Engineer: The target is an EthD domain-containing protein from Actinomycetes: MPKNYYVVHSNPVEGREDEYNDWYTNQHLKDVIAVPGFVSAQRYIASDVNEDAPFRYMALYELEGDATEALARMSEAVAQGMVLSDSLHTTFSAVVYDELTPLITND

The starting nanobody, numbered sequentially like the target, is: QVQLVESGGGLVRTGGSLRLSCAASGSRFGAFFFKWYRQAPGLQREWIATIHPDGSTTYASSVEGRFTGSRENEETVYLYLNNLEPEDTAVYYCEVFEFILGKLYWGQGTQVTVSS

In silico complex, binder last:
Amino acid sequence: MPKNYYVVHSNPVEGREDEYNDWYTNQHLKDVIAVPGFVSAQRYIASDVNEDAPFRYMALYELEGDATEALARMSEAVAQGMVLSDSLHTTFSAVVYDELTPLITND
Amino acid sequence: QVQLVESGGGLVRTGGSLRLSCAASGSRFGAFFFKWYRQAPGLQREWIATIHPDGSTTYASSVEGRFTGSRENEETVYLYLNNLEPEDTAVYYCEVFEFILGKLYWGQGTQVTVSS
């Protein structure tokens, strides 16, 4: 099955990282995957191996079905009052990636 | 391509009122945060109000109680300017943030002039 991902790179507002992480991890991920078309969510933090990462955090959302329709449903959920923390810095990156190749493994 | 239209500026006497509007269109997704800013001659641009996708609003202390933001629909907001004073003279700008794809847009501004 082809997989599509909604990939969000973001930062907390300076000084509000604990508030941002609490909201994101304990509320936002669940709210987003409750939207039809979002099937899983996982958060990642920039590894110490990086010398300079423009975003400290990444959220990876697996989509099922039409990505445009899933994002439209999320947009409606936001308009209906999805909780969005002011601790999220408004400079973030959000991109949908469509599966381009089959999964390639060693072996 | 979001197309952003501001309107409602003009000349008004001290104590008067105006209604500014900002309309955003052309986005595939309508989760817009609207912010109002103003810039008086020789001063830096000042944030004055934020209107969230759900219609809730916050204000800078300089305008709280006199200015009211409201959301008409997902694509259109108003800023009601009441009890205007000469120091409110500025170009008023709308900034639109589309949350789903993280896109930021600015309007060209609308002039408000308050005469004594």

Analyst: All structures and binding outcomes here come from prediction, not measurement.

Engineer: If the nanobody acquires F99L and I100H, which way does binding move?

Analyst: Sharply downward, the prediction says. In the starting CDR3, F99 lies against target V78, L84, L88 and F92. I100 meets target L71, M74 and S75, and its backbone hydrogen-bonds to Y6. The variant has no reliable placement, perhaps because a smaller leucine and a polar histidine suit this greasy surface poorly.

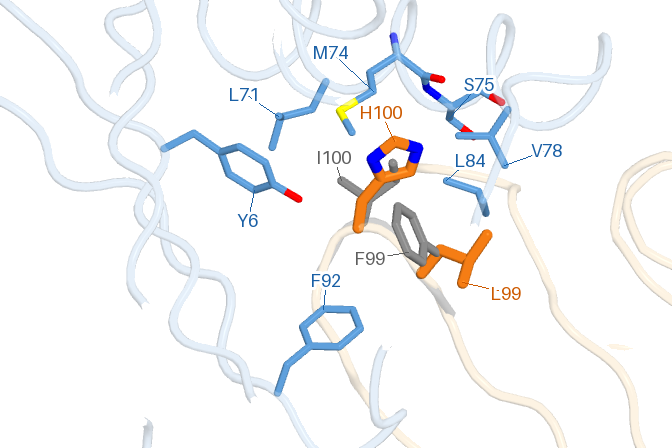
F99L and I100H laid onto the earlier pose near target Y6, L71 and F92, with old side chains gray, new ones orange and target residues blue. Here and below, any dashes link polar atoms that lie close in one sampled model; the text counts only contacts that most of the models share.

Engineer: How do L101M and G102L affect the bound state?

Analyst: It is predicted to be destabilised. In CDR3, M101 only grazes the target, as leucine did, while L102 settles against target F92 and A94. But binder F97 loses target T90, and F99 loses L88 and F92, so the added bulk may displace its neighbours.

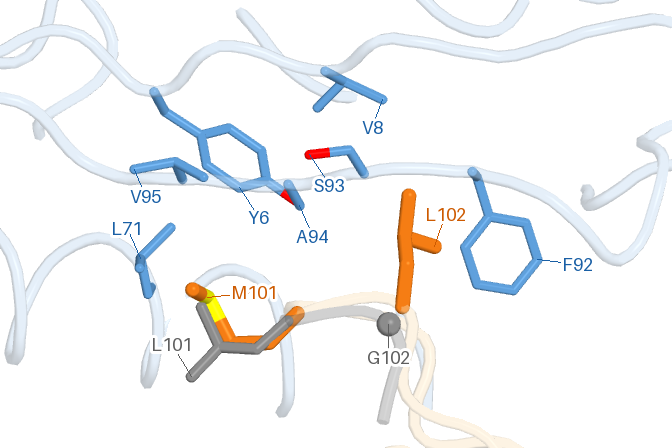
L101M and G102L near target Y6, F92 and A94.

Engineer: True or false: F29Y with I100T would outperform the working design.

Analyst: False, it is expected to underperform. F29 in CDR1 rests on the target helix at L71, A72 and S75. Both new residues lose S75, though T100 keeps the backbone bond to Y6. Hydroxyl groups may be unwelcome on this largely nonpolar face.

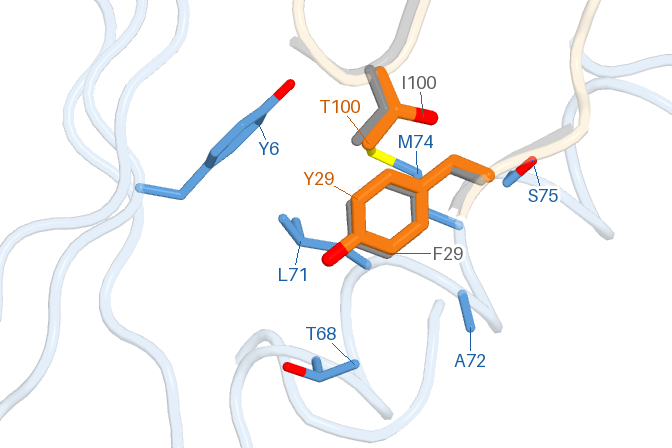
F29Y and I100T beside target L71, A72 and S75.

Engineer: Do F97S and I100L do anything to binding?

Analyst: Yes, they greatly weaken predicted binding, leaving no dependable pose. F97 in CDR3 covers target T90 and F92, which serine is probably too small to do. Leucine also shifts the branching at binder position 100, so either edit could be responsible.

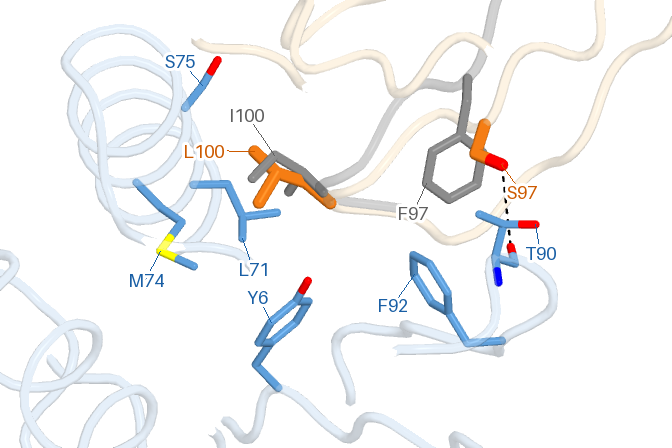
F97S and I100L near target L71, T90 and F92.

Engineer: Does a design with A31L and G102T bind more tightly?

Analyst: No, modelled binding is far weaker and the placement uncertain. A31 in CDR1 sits against target S75 and V78, its backbone bonded to S75, while G102 skims target F92. Either spot may lack room for a branched side chain.

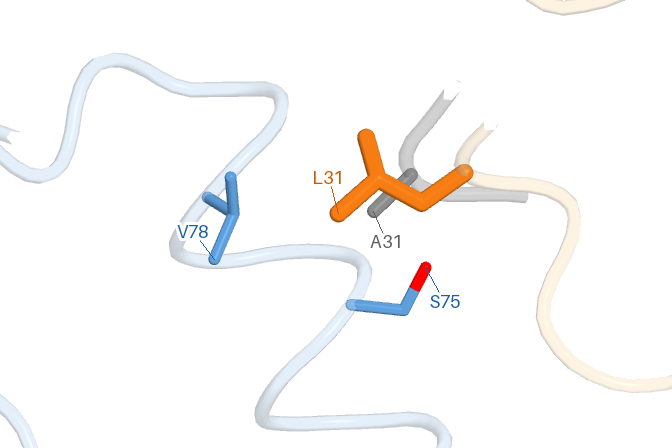
A31L beside target S75 and V78.

Engineer: Do F99V and I100N impair binding?

Analyst: Yes, severely in the prediction, which finds no trustworthy pose. Valine shortens the reach toward target L84 and F92, and asparagine puts an amide where isoleucine met L71 and M74. Both plausibly remove hydrophobic burial.

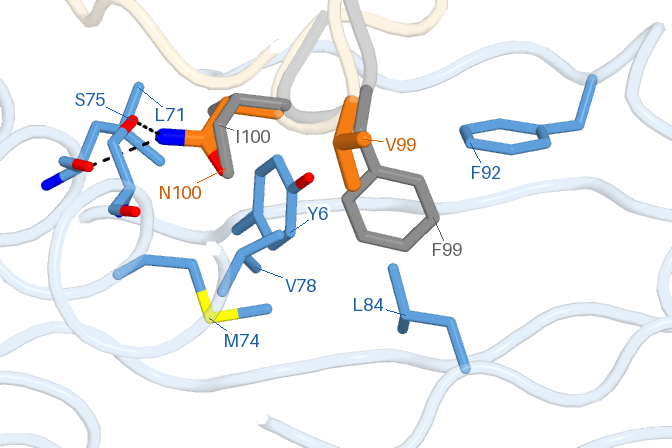
F99V and I100N near target L71, M74, L84 and F92.

Engineer: Suppose the working design gains G30A and L104S. Where does binding go?

Analyst: Upward, most likely, so this becomes the working design. A30 in CDR1 keeps glycine's backbone bond to target S75, and CDR3 position 104 has no lasting target contact before or after. The contacts don't explain the gain, though alanine might stiffen the loop.

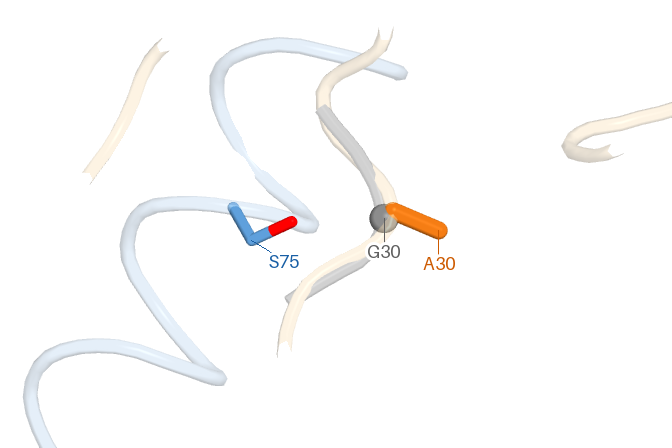
G30A beside target S75.

Engineer: What do P53L and D54T do to the bound state?

Analyst: They destabilise the modelled complex. In CDR2, L53 keeps proline's contact with target V78 and adds L84, while T54 gives up aspartate's faint touch on V78, A79 and G81. Binder A30 and A31 lose their backbone bonds to target S75, which probably outweighs the extra contact.

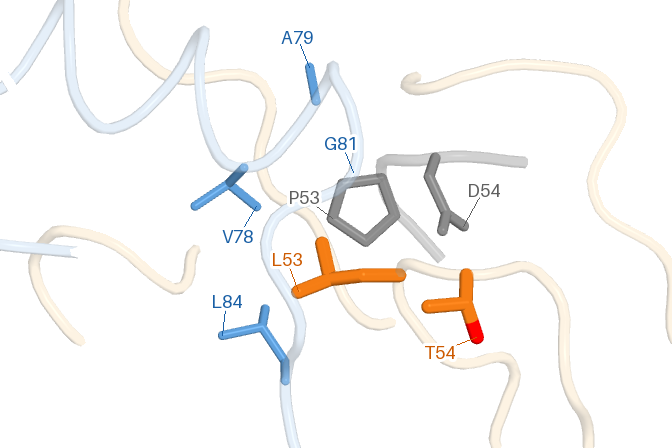
P53L and D54T near target V78, A79, G81 and L84.

Engineer: True or false: A30F with K35N would beat the working design.

Analyst: True, by prediction, and both CDR1 edits carry forward. F30 keeps the backbone bond to target S75, N35 drops lysine's glancing contact with target T90, and binder I100 now also leans on target Y6. The ring has no evident packing partner, so the benefit may be indirect and could come from either edit.

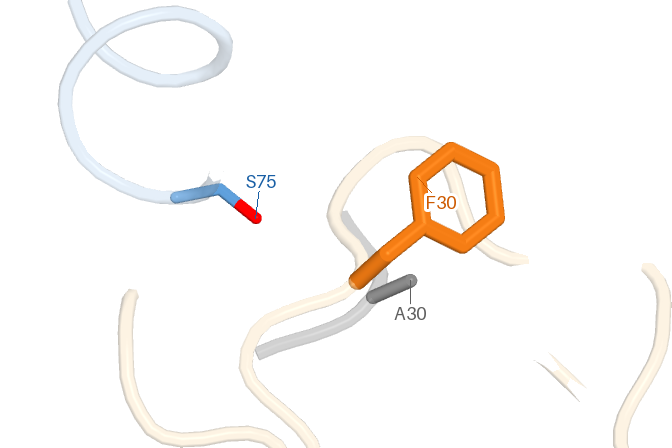
A30F beside target S75.

Engineer: Do P53T and F99Y change binding at all?

Analyst: Yes, it is computed to be much weaker. T53 adds target L84 to V78, and Y99 keeps the ring's partners while reaching target M74 and hydrogen-bonding to H28. Yet binder A31 no longer nestles against target S75, nor I100 against Y6. The new contacts seem to cost some of the existing fit.

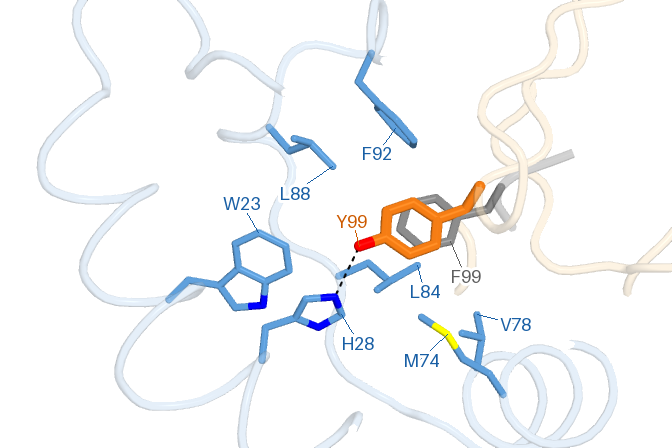
F99Y near target H28, M74, L84 and F92.

Engineer: Is binding tighter with F29H and G102R?

Analyst: No, it is predicted to be far weaker, with no settled pose. Binder F29 now covers target T68, L71 and A72, and histidine is a more polar substitute. Arginine adds bulk and charge beside target F92. Either could disturb a hydrophobic contact.

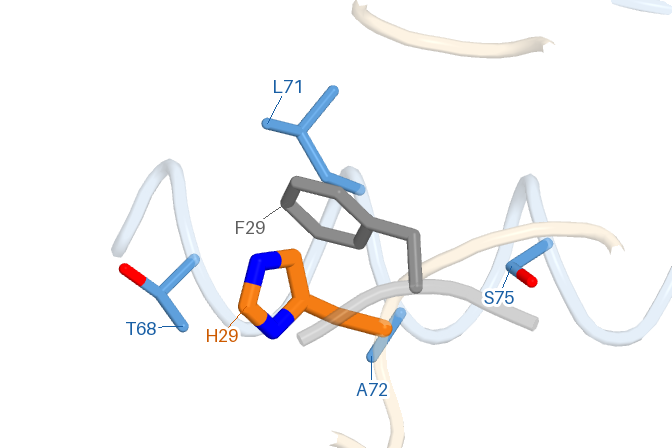
F29H beside target T68, L71 and A72.

Engineer: Do D54I and I100L hurt binding?

Analyst: Yes, badly, in the prediction. I54 only brushes the target around A79 and G81, much as aspartate did. L100 retains the backbone bond to target Y6 but stops packing against it. Shape may matter here beyond hydrophobicity, although the edits aren't separated.

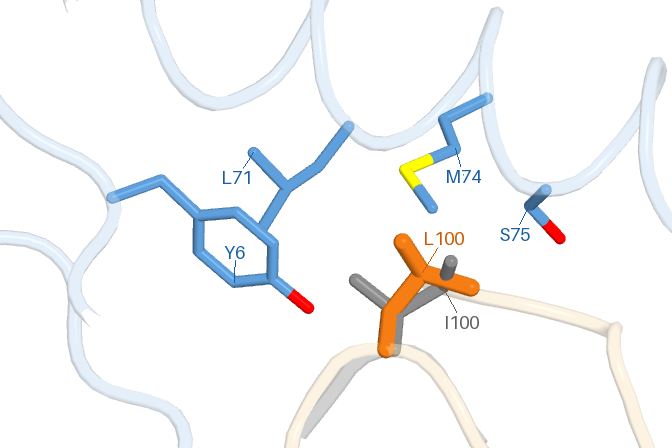
I100L among target Y6, L71, M74 and S75.

Engineer: With D54S and F97I, which direction would binding take?

Analyst: Steeply downward, most likely. S54 gains hydrogen bonds to target D86, and I97 touches T90 as well as F92, but the nanobody shifts. Binder F30 and F32 find new hydrophobic partners, while F29 leaves target L71 and A72, and F30 loses its bond to S75. That original grip on the helix appears more valuable.

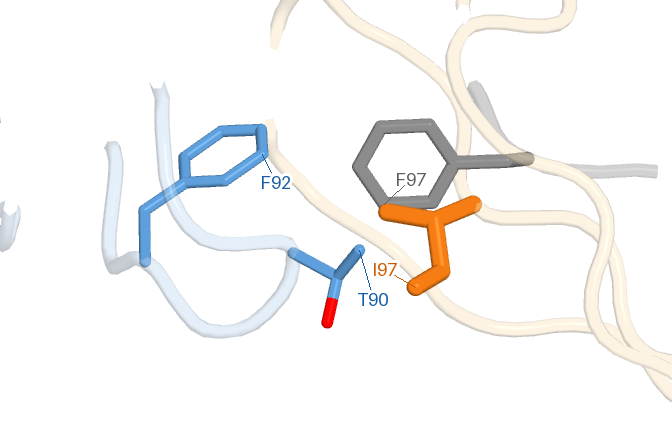
F97I beside target T90 and F92.

Engineer: How would you characterise the bound state with F99W and G102L?

Analyst: Strongly destabilised, as modelled. W99 adds target H28 and M74, and L102 lies along target F92, S93 and A94. Binder I100 again loses its packing with target Y6, suggesting that the bulkier CDR3 touches more but fits less well.

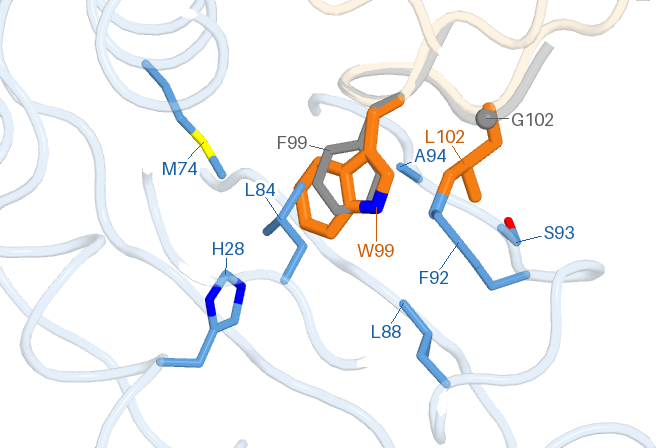
F99W and G102L near target H28, M74, F92 and A94.

Engineer: True or false: D54R with I100K would outdo the working design.

Analyst: False, it is expected to fall far short, and its placement is unreliable. Arginine reverses the charge near target A79 and G81. Lysine brings a charge among target Y6, L71 and M74, where burying it is probably costly.

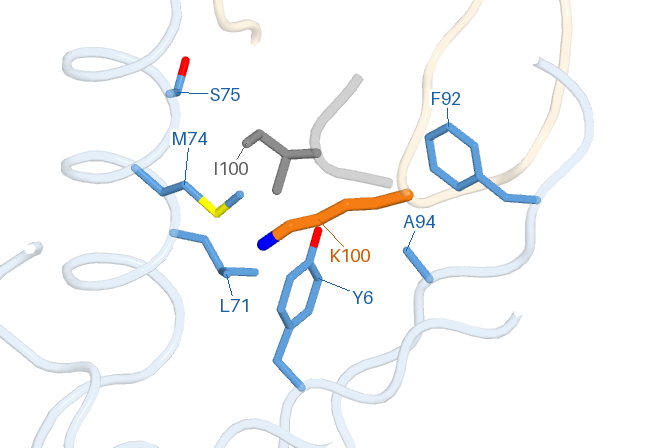
I100K laid onto the earlier pose near target Y6, L71 and M74.

Engineer: Do F33W and F97S have any effect on binding?

Analyst: Yes, a large predicted weakening. In CDR1, F33 touches target L84, whereas W33 meets F92 instead. S97 has no stable target contact. Tryptophan apparently cannot make up for the two phenylalanine contacts that are lost.

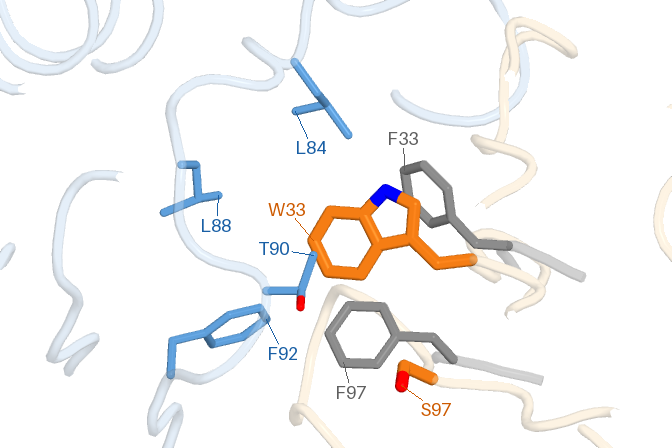
F33W and F97S near target L84, T90 and F92.

Engineer: Does the design with F29L and F97D hold the target more tightly?

Analyst: No, expected binding is much weaker, and no convincing pose emerges. The rings that met target L71 and F92 are both gone. Leucine may cover the helix less well, and aspartate's charge is a poor match for an aromatic neighbour.

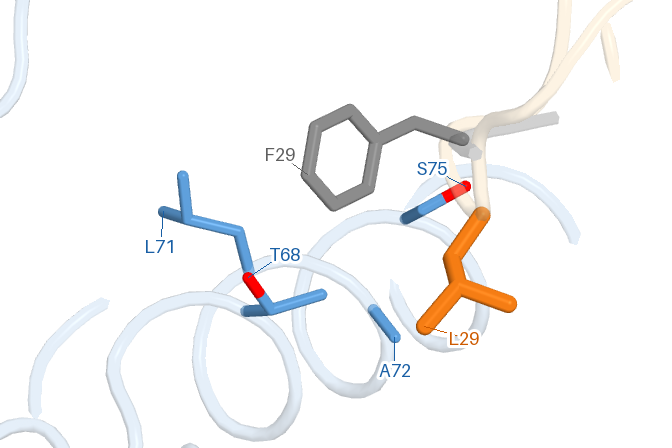
F29L laid onto the earlier pose beside target T68, L71 and A72.

Engineer: Do F99Y and I100V impair binding?

Analyst: Yes, predicted binding is impaired. Y99 again hydrogen-bonds to target H28. The shorter V100 keeps its backbone bond to target Y6 but no longer packs against Y6 or M74. The new polar bond seemingly fails to repay that loss.

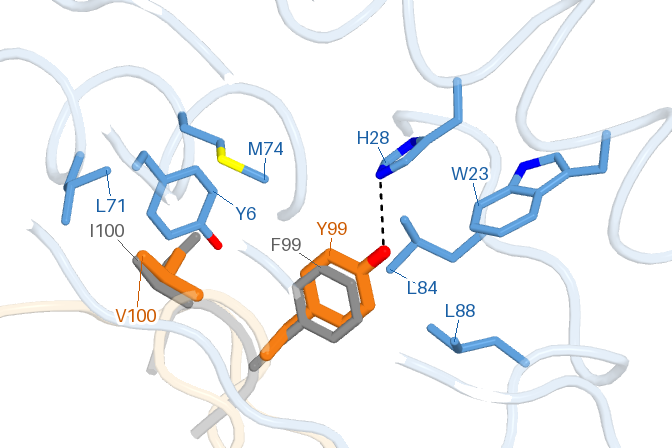
F99Y and I100V near target Y6, H28, L71 and M74.

Engineer: Which design is best overall?

Analyst: The one carrying G30F, K35N and L104S, predicted to bind far better than the start, with a confidently modelled interface: QVQLVESGGGLVRTGGSLRLSCAASGSRFFAFFFNWYRQAPGLQREWIATIHPDGSTTYASSVEGRFTGSRENEETVYLYLNNLEPEDTAVYYCEVFEFILGKSYWGQGTQVTVSS

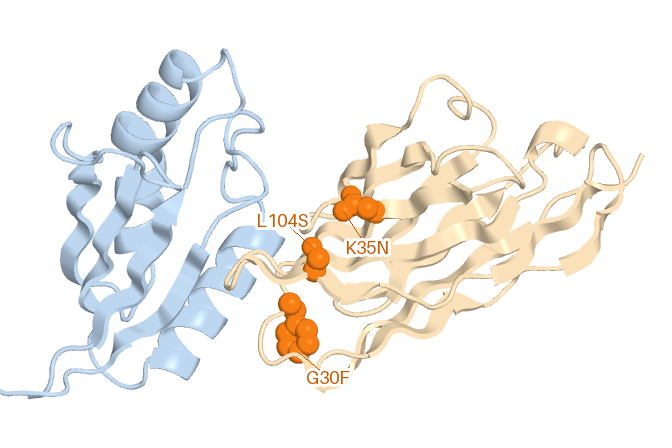
The final complex, target pale blue and binder pale orange, with side chains changed from the start as orange spheres.

Engineer: What does this target want from a binder?

Analyst: The predictions favor hydrophobic side chains closely fitted to its helix and neighbouring L84, L88 and F92. That means binder F29 on target T68, L71 and A72, F33 on L84, F97 on F92, and F99 across L84, L88 and F92. Binder I100 fits among target Y6, L71, M74 and S75, while compact A31 and P53 meet V78. Backbone bonds run from binder 30 and 31 to target S75, and from 100 to Y6.

The gains come from edits that spare those side chains, with position 30 accepting a ring. The predictions disfavor shrinking, enlarging or adding polarity to the core residues, replacing binder G102 or D54, and gaining new contacts at the expense of established ones. Because the edits come in pairs, each single-position preference remains an inference.